# Reading a nanobody interface on a phosphoribosyltransferase, change by change

The target is a phosphoribosyltransferase from Spirochaetota.

Target sequence: MKMLEDIKARIREIAFPEIDLIVGIARGGIIPAAMLAGFLKKDLDFIWFQYRNDLHQVVFDSPLCVKLPEKPLSGKKILLVEDRVKTGSTLLKAKEELEKKGGKIISLAVNGKADISLFDENCFPFPWIMNERI

Starting design, a nanobody numbered sequentially along its chain: QVQLVESGGGLVQPGGSLRLSCAASGFTGRIYIMGWYRQAPGKQRELVARFVLFILADYADSVKGRFTISGDNAKNTVYLQMNSLKPEDTAVYYCNAITFDSDDDDDPDEYWGQGTQVTVSS

A model of the two together, with the target as the first chain:
Amino acid sequence: MKMLEDIKARIREIAFPEIDLIVGIARGGIIPAAMLAGFLKKDLDFIWFQYRNDLHQVVFDSPLCVKLPEKPLSGKKILLVEDRVKTGSTLLKAKEELEKKGGKIISLAVNGKADISLFDENCFPFPWIMNERI
Amino acid sequence: QVQLVESGGGLVQPGGSLRLSCAASGFTGRIYIMGWYRQAPGKQRELVARFVLFILADYADSVKGRFTISGDNAKNTVYLQMNSLKPEDTAVYYCNAITFDSDDDDDPDEYWGQGTQVTVSS
Repeated sequence: MKMLEDIKARIREIAFPEIDLIVGIARGGIIPAAMLAGFLKKDLDFIWFQYRNDLHQVVFDSPLCVKLPEKPLSGKKILLVEDRVKTGSTLLKAKEELEKKGGKIISLAVNGKADISLFDENCFPFPWIMNERI
Repeated sequence: QVQLVESGGGLVQPGGSLRLSCAASGFTGRIYIMGWYRQAPGKQRELVARFVLFILADYADSVKGRFTISGDNAKNTVYLQMNSLKPEDTAVYYCNAITFDSDDDDDPDEYWGQGTQVTVSS
């Protein structure tokens, strides 16, 4: 189990490259991206995906990007943040969308393989994950 | 049903100040992001400021140093303190909230307020 301080300590150990913008892959990437934005004192944005069409049917082929970052991307060095990387397919899709807009992507995973991995271990619960109410 | 209730808009002279507030109610999930967008006549809606998990503030470049977002997590309320207002800040200001249910639903729910007019004029 990783405590919040374990994750913060790992962030402090990383020699981050030059970054202009941090983009979190929602939903799981929101919290770690916000932590990194605060730590690096960099701008923050998000990218969202949807698995349902307008008729509420599951789209099995691939997730649809439904919202790109609000901030300008062209020429920016972007730290793309995901909480957990298993297959890498979501990370790859997010990277492709941002590159289409001219971003230069450096990926970060809290757990799993990326350009920067805080951890690359068996699945563990993140300290910011809260139990269901009740 | 989710409700975002905005207040604090109005008419102000250049260099003046206004404070907007937005309270969220009626949601069933966790609010991840609350913030403000604005839309001037003939322009696209643009981000002004947002508060991530009620701890990290994020601003558009055009308002940095002049606007401050703050919040009260217990009340699900965010505030936008707007100082040194300019005619270019004239717009309808919309509250926005992004929520996720606690279940494994990956799709975000996005909500908008009705908007409050801010007019900066002599």

Every structure and every effect on binding described here is computed by a prediction model, not measured in a laboratory.

## G29A

Q: G29 sits in the binder's CDR1 and has no steady contact with the target. The change adds a single methyl group. Is the G29A variant going to bind the target worse, by prediction?

A: No, about equally. A29 only grazes the target's I134, while the neighbouring binder residue R30 now rests against that same isoleucine. A methyl group is a small addition at the edge of the interface, which probably explains why so little follows. The working design stays as it was.

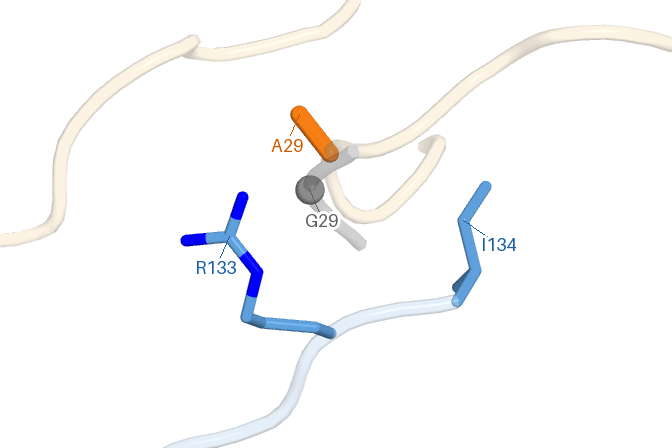
Close-up of G29A, with the old side chain in gray, the new one in orange and the target's R133 and I134 in blue. Dashes in these pictures mark polar contacts in a single prediction; only those that persist from model to model count as bonds in the text.

## R30L + I98Q

Q: Two binder loops change together. In CDR1, R30 lightly touches the target's W128 and M130; in CDR3, I98 lightly touches W48 and K67. Would R30L + I98Q strengthen how the binder is predicted to grip the target?

A: No, it weakens the predicted grip. The model finds no placement for this variant that can be trusted, so there are no new contacts to read. One change removes a positive charge and the other swaps a greasy side chain for a polar one. Either could be the cause, and the pair can't be separated. The working design is kept.

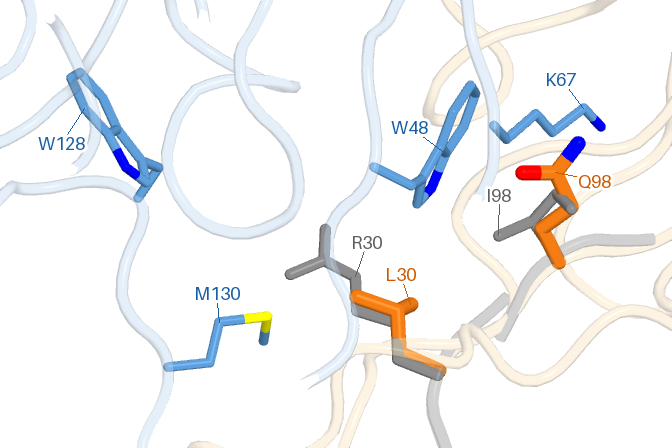
Close-up of R30L + I98Q, the variant laid onto the earlier design's pose, with the target's W48, K67, W128 and M130.

## V52E + D58E

Q: Both residues belong to CDR2. V52 lies against the target's A34 and F46, a greasy spot. D58 forms a salt bridge with K71, though it also sits near the like-charged D43. After V52E + D58E, is the binder predicted to bind the target more or less avidly?

A: Less avidly, it seems. Again the model offers no dependable pose. D58E keeps the negative charge, whereas V52E puts a charge where a nonpolar side chain had faced nonpolar neighbours. That makes V52E the likelier culprit, but only as an inference, since the two were not tried apart. Neither change is carried forward.

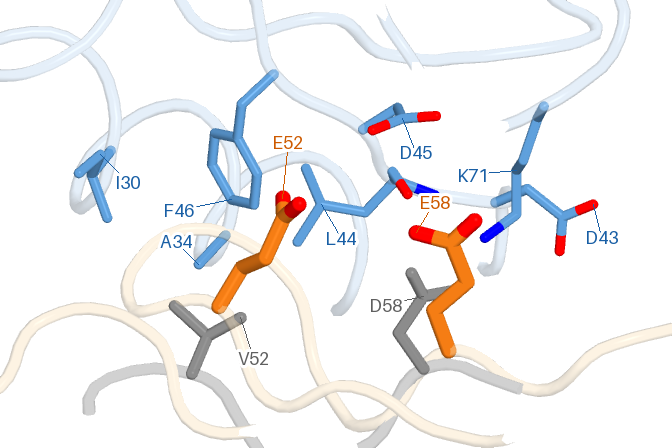
Close-up of V52E + D58E, the variant laid onto the earlier design's pose, with the target's I30, A34, D43, L44, D45, F46 and K71.

## D101E + S102R

Q: These neighbours sit in CDR3. The backbone of D101 hydrogen-bonds to the target's R27, and S102 brushes E132. Determine whether predicted binding rises after D101E + S102R.

A: No, it stays flat. E101 has no steady contact, and R102 comes only lightly near R27. Elsewhere the binder's I33 picks up W48, while F100 loses I30 and D106 loses Y51. These small gains and losses may roughly cancel, so the working design remains in place.

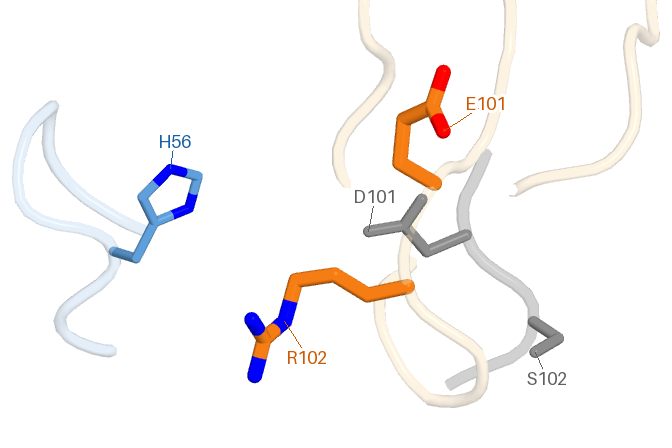
Close-up of D101E + S102R, the old binder laid onto the new pose, with the target's H56.

## D58L

Q: Here D58 of CDR2 changes alone. It holds the salt bridge to the target's K71 and sits close to D43. Is the D58L variant going to bind the target worse, by prediction?

A: Yes, worse. No reliable pose emerges for the variant. Leucine carries no charge, so it cannot pair with K71, and losing that partnership is the probable reason. Relief from the nearby D43 evidently does not make up for it. The aspartate stays in the working design.

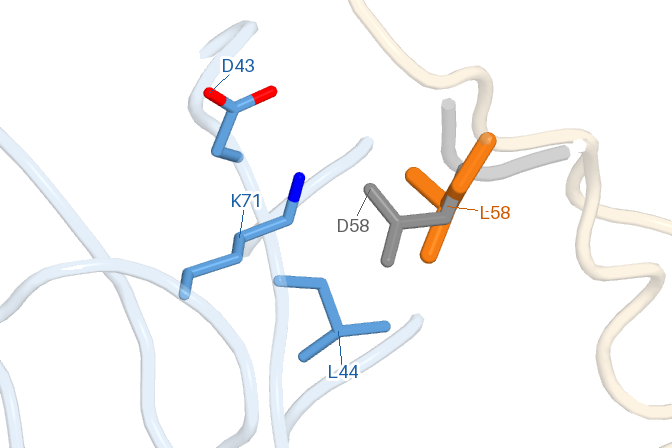
Close-up of D58L, with the target's D43, L44 and K71.

## F100P

Q: F100, in CDR3, lies against the target's R27 and I30. Proline is smaller and has no aromatic ring. Would F100P strengthen how the binder is predicted to grip the target?

A: No, predicted binding stays roughly where it was. The whole pose shifts. P100 keeps only a light touch on R27, and the binder's Y37 gives up its contacts with E70. In exchange, Y32 reaches I31, I98 meets R27, and the backbone of T99 hydrogen-bonds to R27. The shifted pose may compensate for the lost ring. The phenylalanine stays.

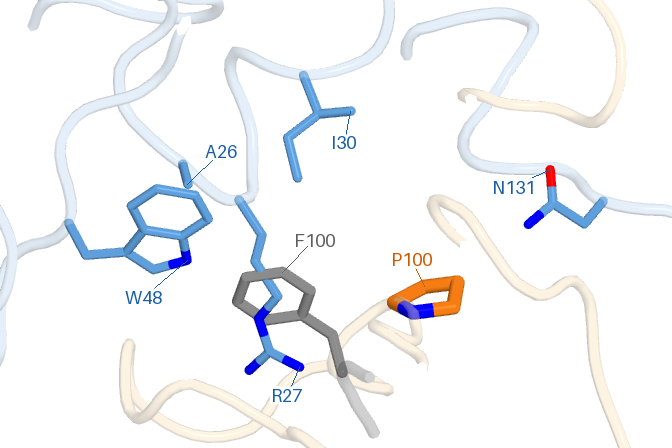
Close-up of F100P, with the target's A26, R27, I30, W48 and N131.

## F100Y

Q: The same phenylalanine, resting on the target's R27 and I30, now becomes tyrosine. The ring is kept and a hydroxyl group is added. After F100Y, is the binder predicted to bind the target more or less avidly?

A: More avidly, it seems, by a plain margin. Y100 lies against R27 and W48, and the binder gains contacts from L47 to E70 and from I98 to K67. A ring with some polar character may suit a site that mixes an arginine with a tryptophan. F100Y joins the working design, and later changes build on it.

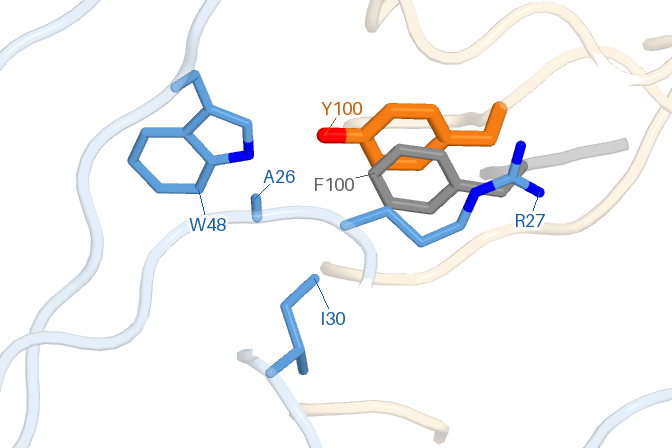
Close-up of F100Y, with the target's A26, R27, I30 and W48.

## Y32M + D58E

Q: In CDR1, Y32 packs against the target's R27 and I30 and hydrogen-bonds to E132. In CDR2, D58 pairs with K71. Determine whether predicted binding rises after Y32M + D58E.

A: No, it falls, and by a lot. The model loses any trustworthy placement. Methionine is greasy but has neither the aromatic ring nor the hydroxyl of tyrosine, which may matter beside R27 and E132. D58E keeps its charge but is longer, and its share of the loss cannot be told. The working design keeps both original residues.

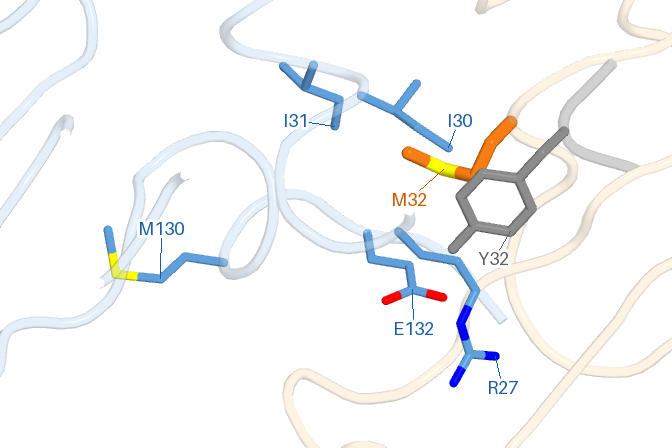
Close-up of Y32M, with the target's R27, I30, I31, M130 and E132.

## D105V

Q: D105 lies in the acidic stretch of CDR3. Its backbone hydrogen-bonds to the target's R27, and its side chain forms a salt bridge with R52. Is the D105V variant going to bind the target worse, by prediction?

A: Yes, far worse. No pose can be relied on. Valine is uncharged, so it cannot form the salt bridge with R52, and that is the likely reason for so large a drop. The aspartate is retained.

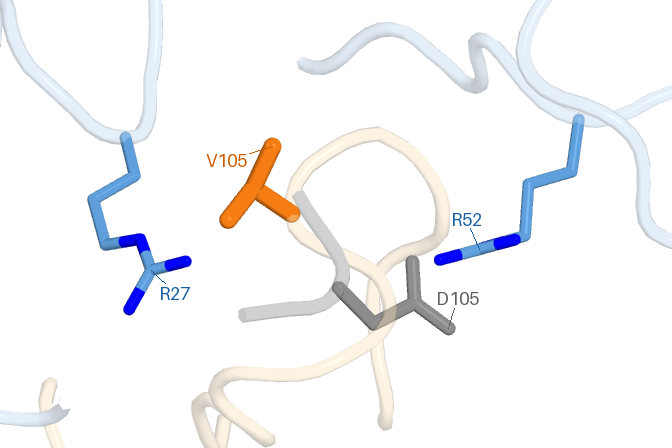
Close-up of D105V, the variant laid onto the earlier design's pose, with the target's R27 and R52.

## Y100W

Q: Y100, in CDR3, rests on the target's R27 and W48. Tryptophan is also aromatic, but bulkier. Would Y100W strengthen how the binder is predicted to grip the target?

A: No, it weakens the predicted grip. W100 actually meets more neighbours, lying against A26, R27 and I30, and the binder's D107 gains a hydrogen bond to the backbone of R52. But Y100's own contact with W48 is gone, as are I98's with K67 and D106's with Y51. The extra bulk may unsettle the surrounding loop. Y100 stays.

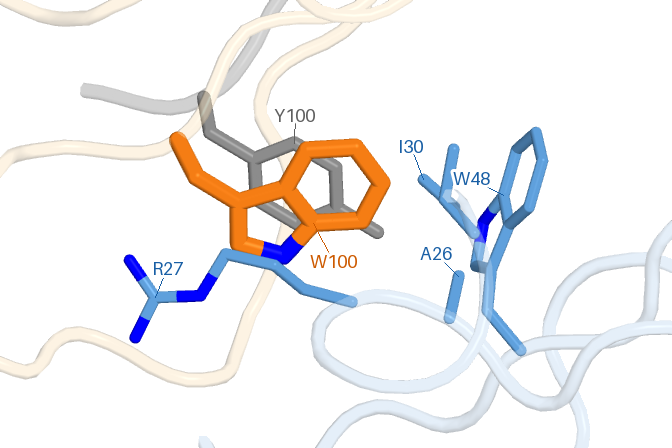
Close-up of Y100W, with the target's A26, R27, I30 and W48.

## R50H

Q: R50, in CDR2, forms a salt bridge with the target's D45, hydrogen-bonds to the backbone of L44 and lies against F46. It also sits near the like-charged K71. After R50H, is the binder predicted to bind the target more or less avidly?

A: Much less avidly, it seems. H50 still touches D45 and F46, but the salt bridge and the hydrogen bond to L44 are gone. D58 takes up a bond to L44's backbone, which is evidently not enough. Histidine is shorter than arginine and usually mostly uncharged, so it likely answers D45 poorly. The arginine stays.

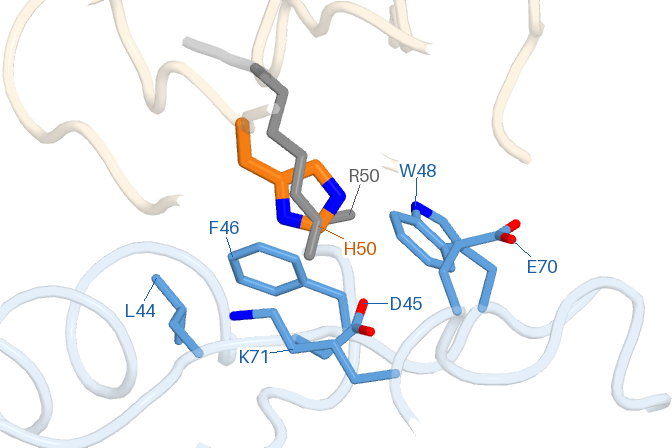
Close-up of R50H, with the target's L44, D45, F46, W48, E70 and K71.

## D109Y

Q: D109 sits near the end of CDR3 and has no steady contact with the target. Determine whether predicted binding rises after D109Y.

A: Yes, it rises, by a plain margin. Y109 has no steady contact either. The one gain is elsewhere: the side chain of D107 now hydrogen-bonds to the backbone of R52. The contacts do not really explain how a residue that stays clear of the target brings this about. D109Y is carried forward.

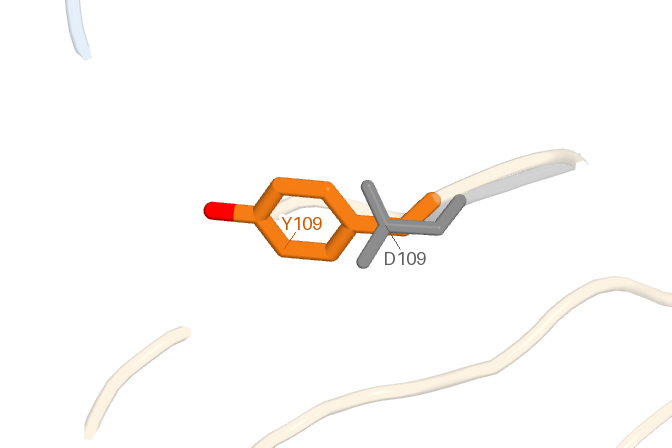
Close-up of D109Y, where no target residue is close enough to be drawn.

## I33F + S102G

Q: In CDR1, I33 packs against the target's F46 and W48. In CDR3, the backbone of S102 hydrogen-bonds to R27. Is the I33F + S102G variant going to bind the target worse, by prediction?

A: No, far better. F33 keeps F46 and W48 and adds I30, while G102 keeps its backbone bond to R27. Y37 also gains a hydrogen bond to K67, and D105 now lies against R52. R50 loses its contact with F46, and L56 loses A34. The larger aromatic side chain plausibly helps by filling a greasy area, but the two changes came together, so neither can claim the gain. Both enter the working design.

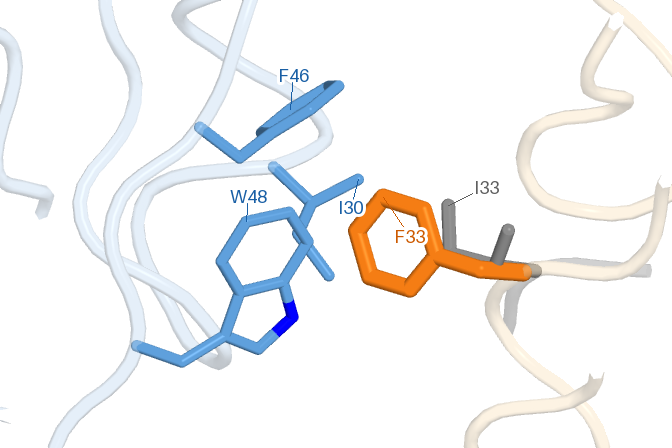
Close-up of I33F, with the target's I30, F46 and W48.

## V52T + Y100K

Q: V52, in CDR2, packs against the target's F46. Y100, in CDR3, packs against R27. Would V52T + Y100K strengthen how the binder is predicted to grip the target?

A: No, it weakens the predicted grip severely, and no dependable pose is left. Lysine brings a positive charge towards the positively charged R27, which is probably unfavourable. Threonine is also more polar than valine beside F46. How the damage divides between them is unknown. The working design is unchanged.

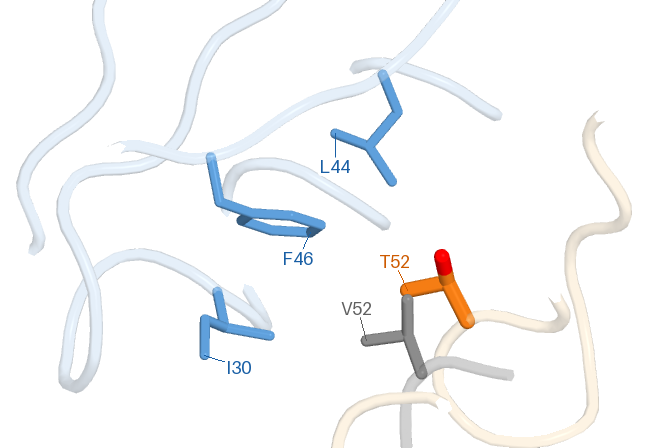
Close-up of V52T, with the target's I30, L44 and F46.

## G102L

Q: G102, in CDR3, offers its backbone to the target's R27 as a hydrogen-bond partner. Leucine adds a greasy side chain. After G102L, is the binder predicted to bind the target more or less avidly?

A: Apparently neither; predicted binding looks unchanged. That is surprising on contacts alone, because L102 loses the bond to R27, D104 loses its backbone bond to R52, and D105 no longer packs on R52. Nothing visible at the interface makes up for this. The glycine stays in the working design.

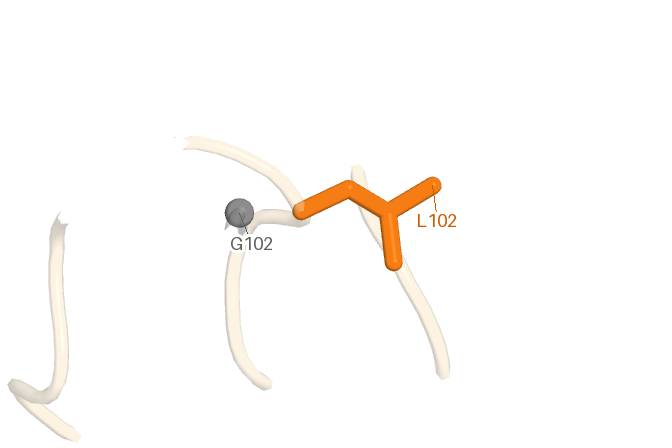
Close-up of G102L, where no target residue is close enough to be drawn.

## D107F

Q: D107, in CDR3, lies against the target's Q50 and R52, and its side chain hydrogen-bonds to the backbones of Y51 and R52. Determine whether predicted binding rises after D107F.

A: No, it falls. F107 still rests on Q50, and P108 gains Q50 and Y51, but both side-chain hydrogen bonds are lost. So are several contacts nearby, including D105's packing on R52. Phenylalanine has no polar group to replace the aspartate's bonds, a likely reason for the loss. D107 is kept.

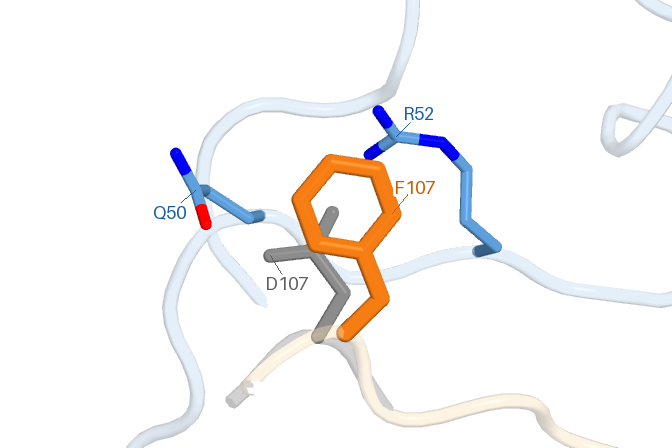
Close-up of D107F, the old binder laid onto the new pose, with the target's Q50 and R52.

## I55L + D107G

Q: I55, in CDR2, has no steady contact with the target. D107 holds the same contacts with Q50, Y51 and R52 as before. Is the I55L + D107G variant going to bind the target worse, by prediction?

A: Yes, far worse. L55 still makes no steady contact, and G107 merely skims F49 and Q50. D105 gains a salt bridge with R27 but loses its backbone bond there. Glycine has no side chain to make D107's hydrogen bonds, which probably matters most, though I55L cannot be cleared outright. The working design stands.

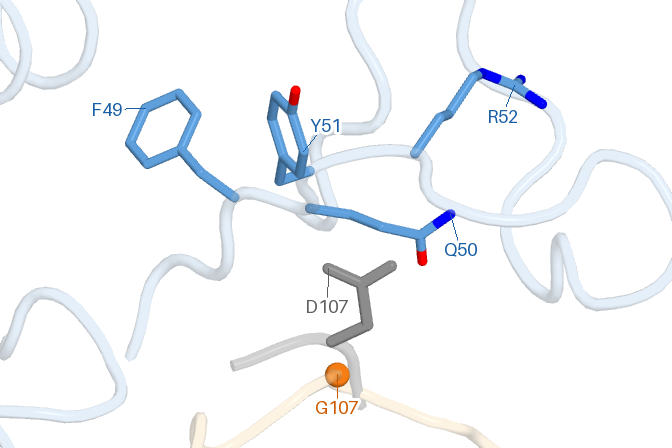
Close-up of D107G, with the target's F49, Q50, Y51 and R52.

## Y32R

Q: Y32, in CDR1, packs against the target's R27 and I30. Arginine is long and positively charged. Would Y32R strengthen how the binder is predicted to grip the target?

A: No, it weakens the predicted grip drastically, and the model cannot place the variant with confidence. The change removes an aromatic ring and sets a positive charge near R27, so repulsion is a reasonable guess. Y32 remains.

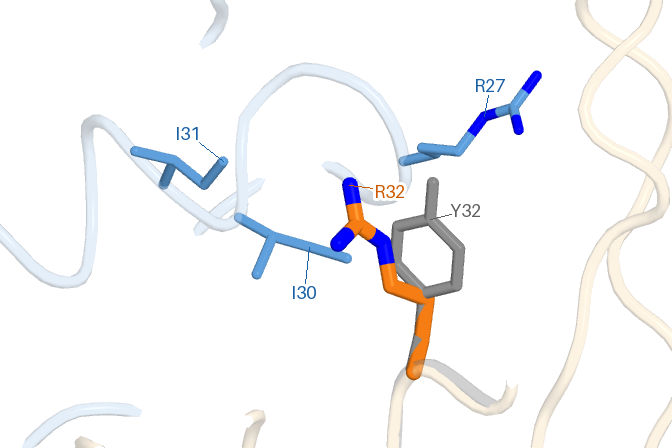
Close-up of Y32R, the variant laid onto the earlier design's pose, with the target's R27, I30 and I31.

## The best design and what this target wants

The best design carries I33F, F100Y, S102G and D109Y, and is predicted to bind far better than the start, through an interface the model places with confidence.

Final design: QVQLVESGGGLVQPGGSLRLSCAASGFTGRIYFMGWYRQAPGKQRELVARFVLFILADYADSVKGRFTISGDNAKNTVYLQMNSLKPEDTAVYYCNAITYDGDDDDDPYEYWGQGTQVTVSS

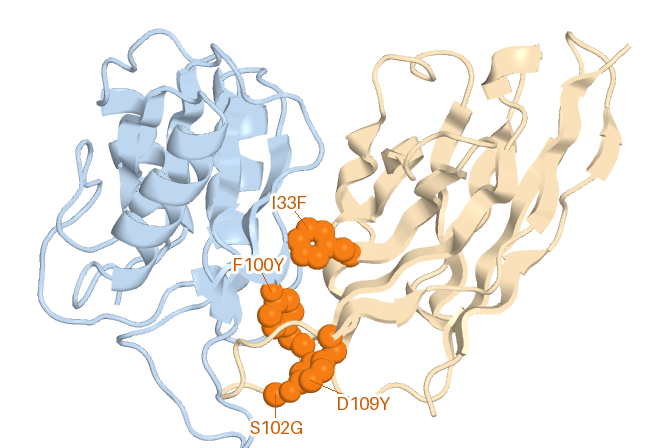
The whole final complex, with the target in pale blue, the binder in pale orange and the side chains that differ from the start as orange spheres.

The predictions favor matching charge with opposite charge. The target presents R27, R52, K67 and K71, and the binder answers with acids. D58 faces K71, and losing its charge costs binding; glutamate there was only tried alongside other changes, so its effect is open. D105 pairs with R52 and should stay acidic. D107 needs a side chain that can hydrogen-bond to the backbones of Y51 and R52, which neither phenylalanine nor glycine provides. In the other direction, R50 answers the target's D45, and histidine is a poor stand-in.

Between these charges lies a greasy area around I30, F46 and W48. Position 32 favors tyrosine, position 33 probably a large aromatic, and position 52 probably a small nonpolar residue, though the evidence at 33 and 52 comes from paired changes. Position 100 is particular: tyrosine does better than phenylalanine, proline only matches phenylalanine, and tryptophan falls short of tyrosine.

Position 102 seems tolerant, and position 109 helps for reasons the contacts do not show. What the predictions warn against is removing the charges at 50, 58 and 105, bringing positive charge up to R27, and assuming that a bigger side chain or a longer list of contacts means a stronger grip.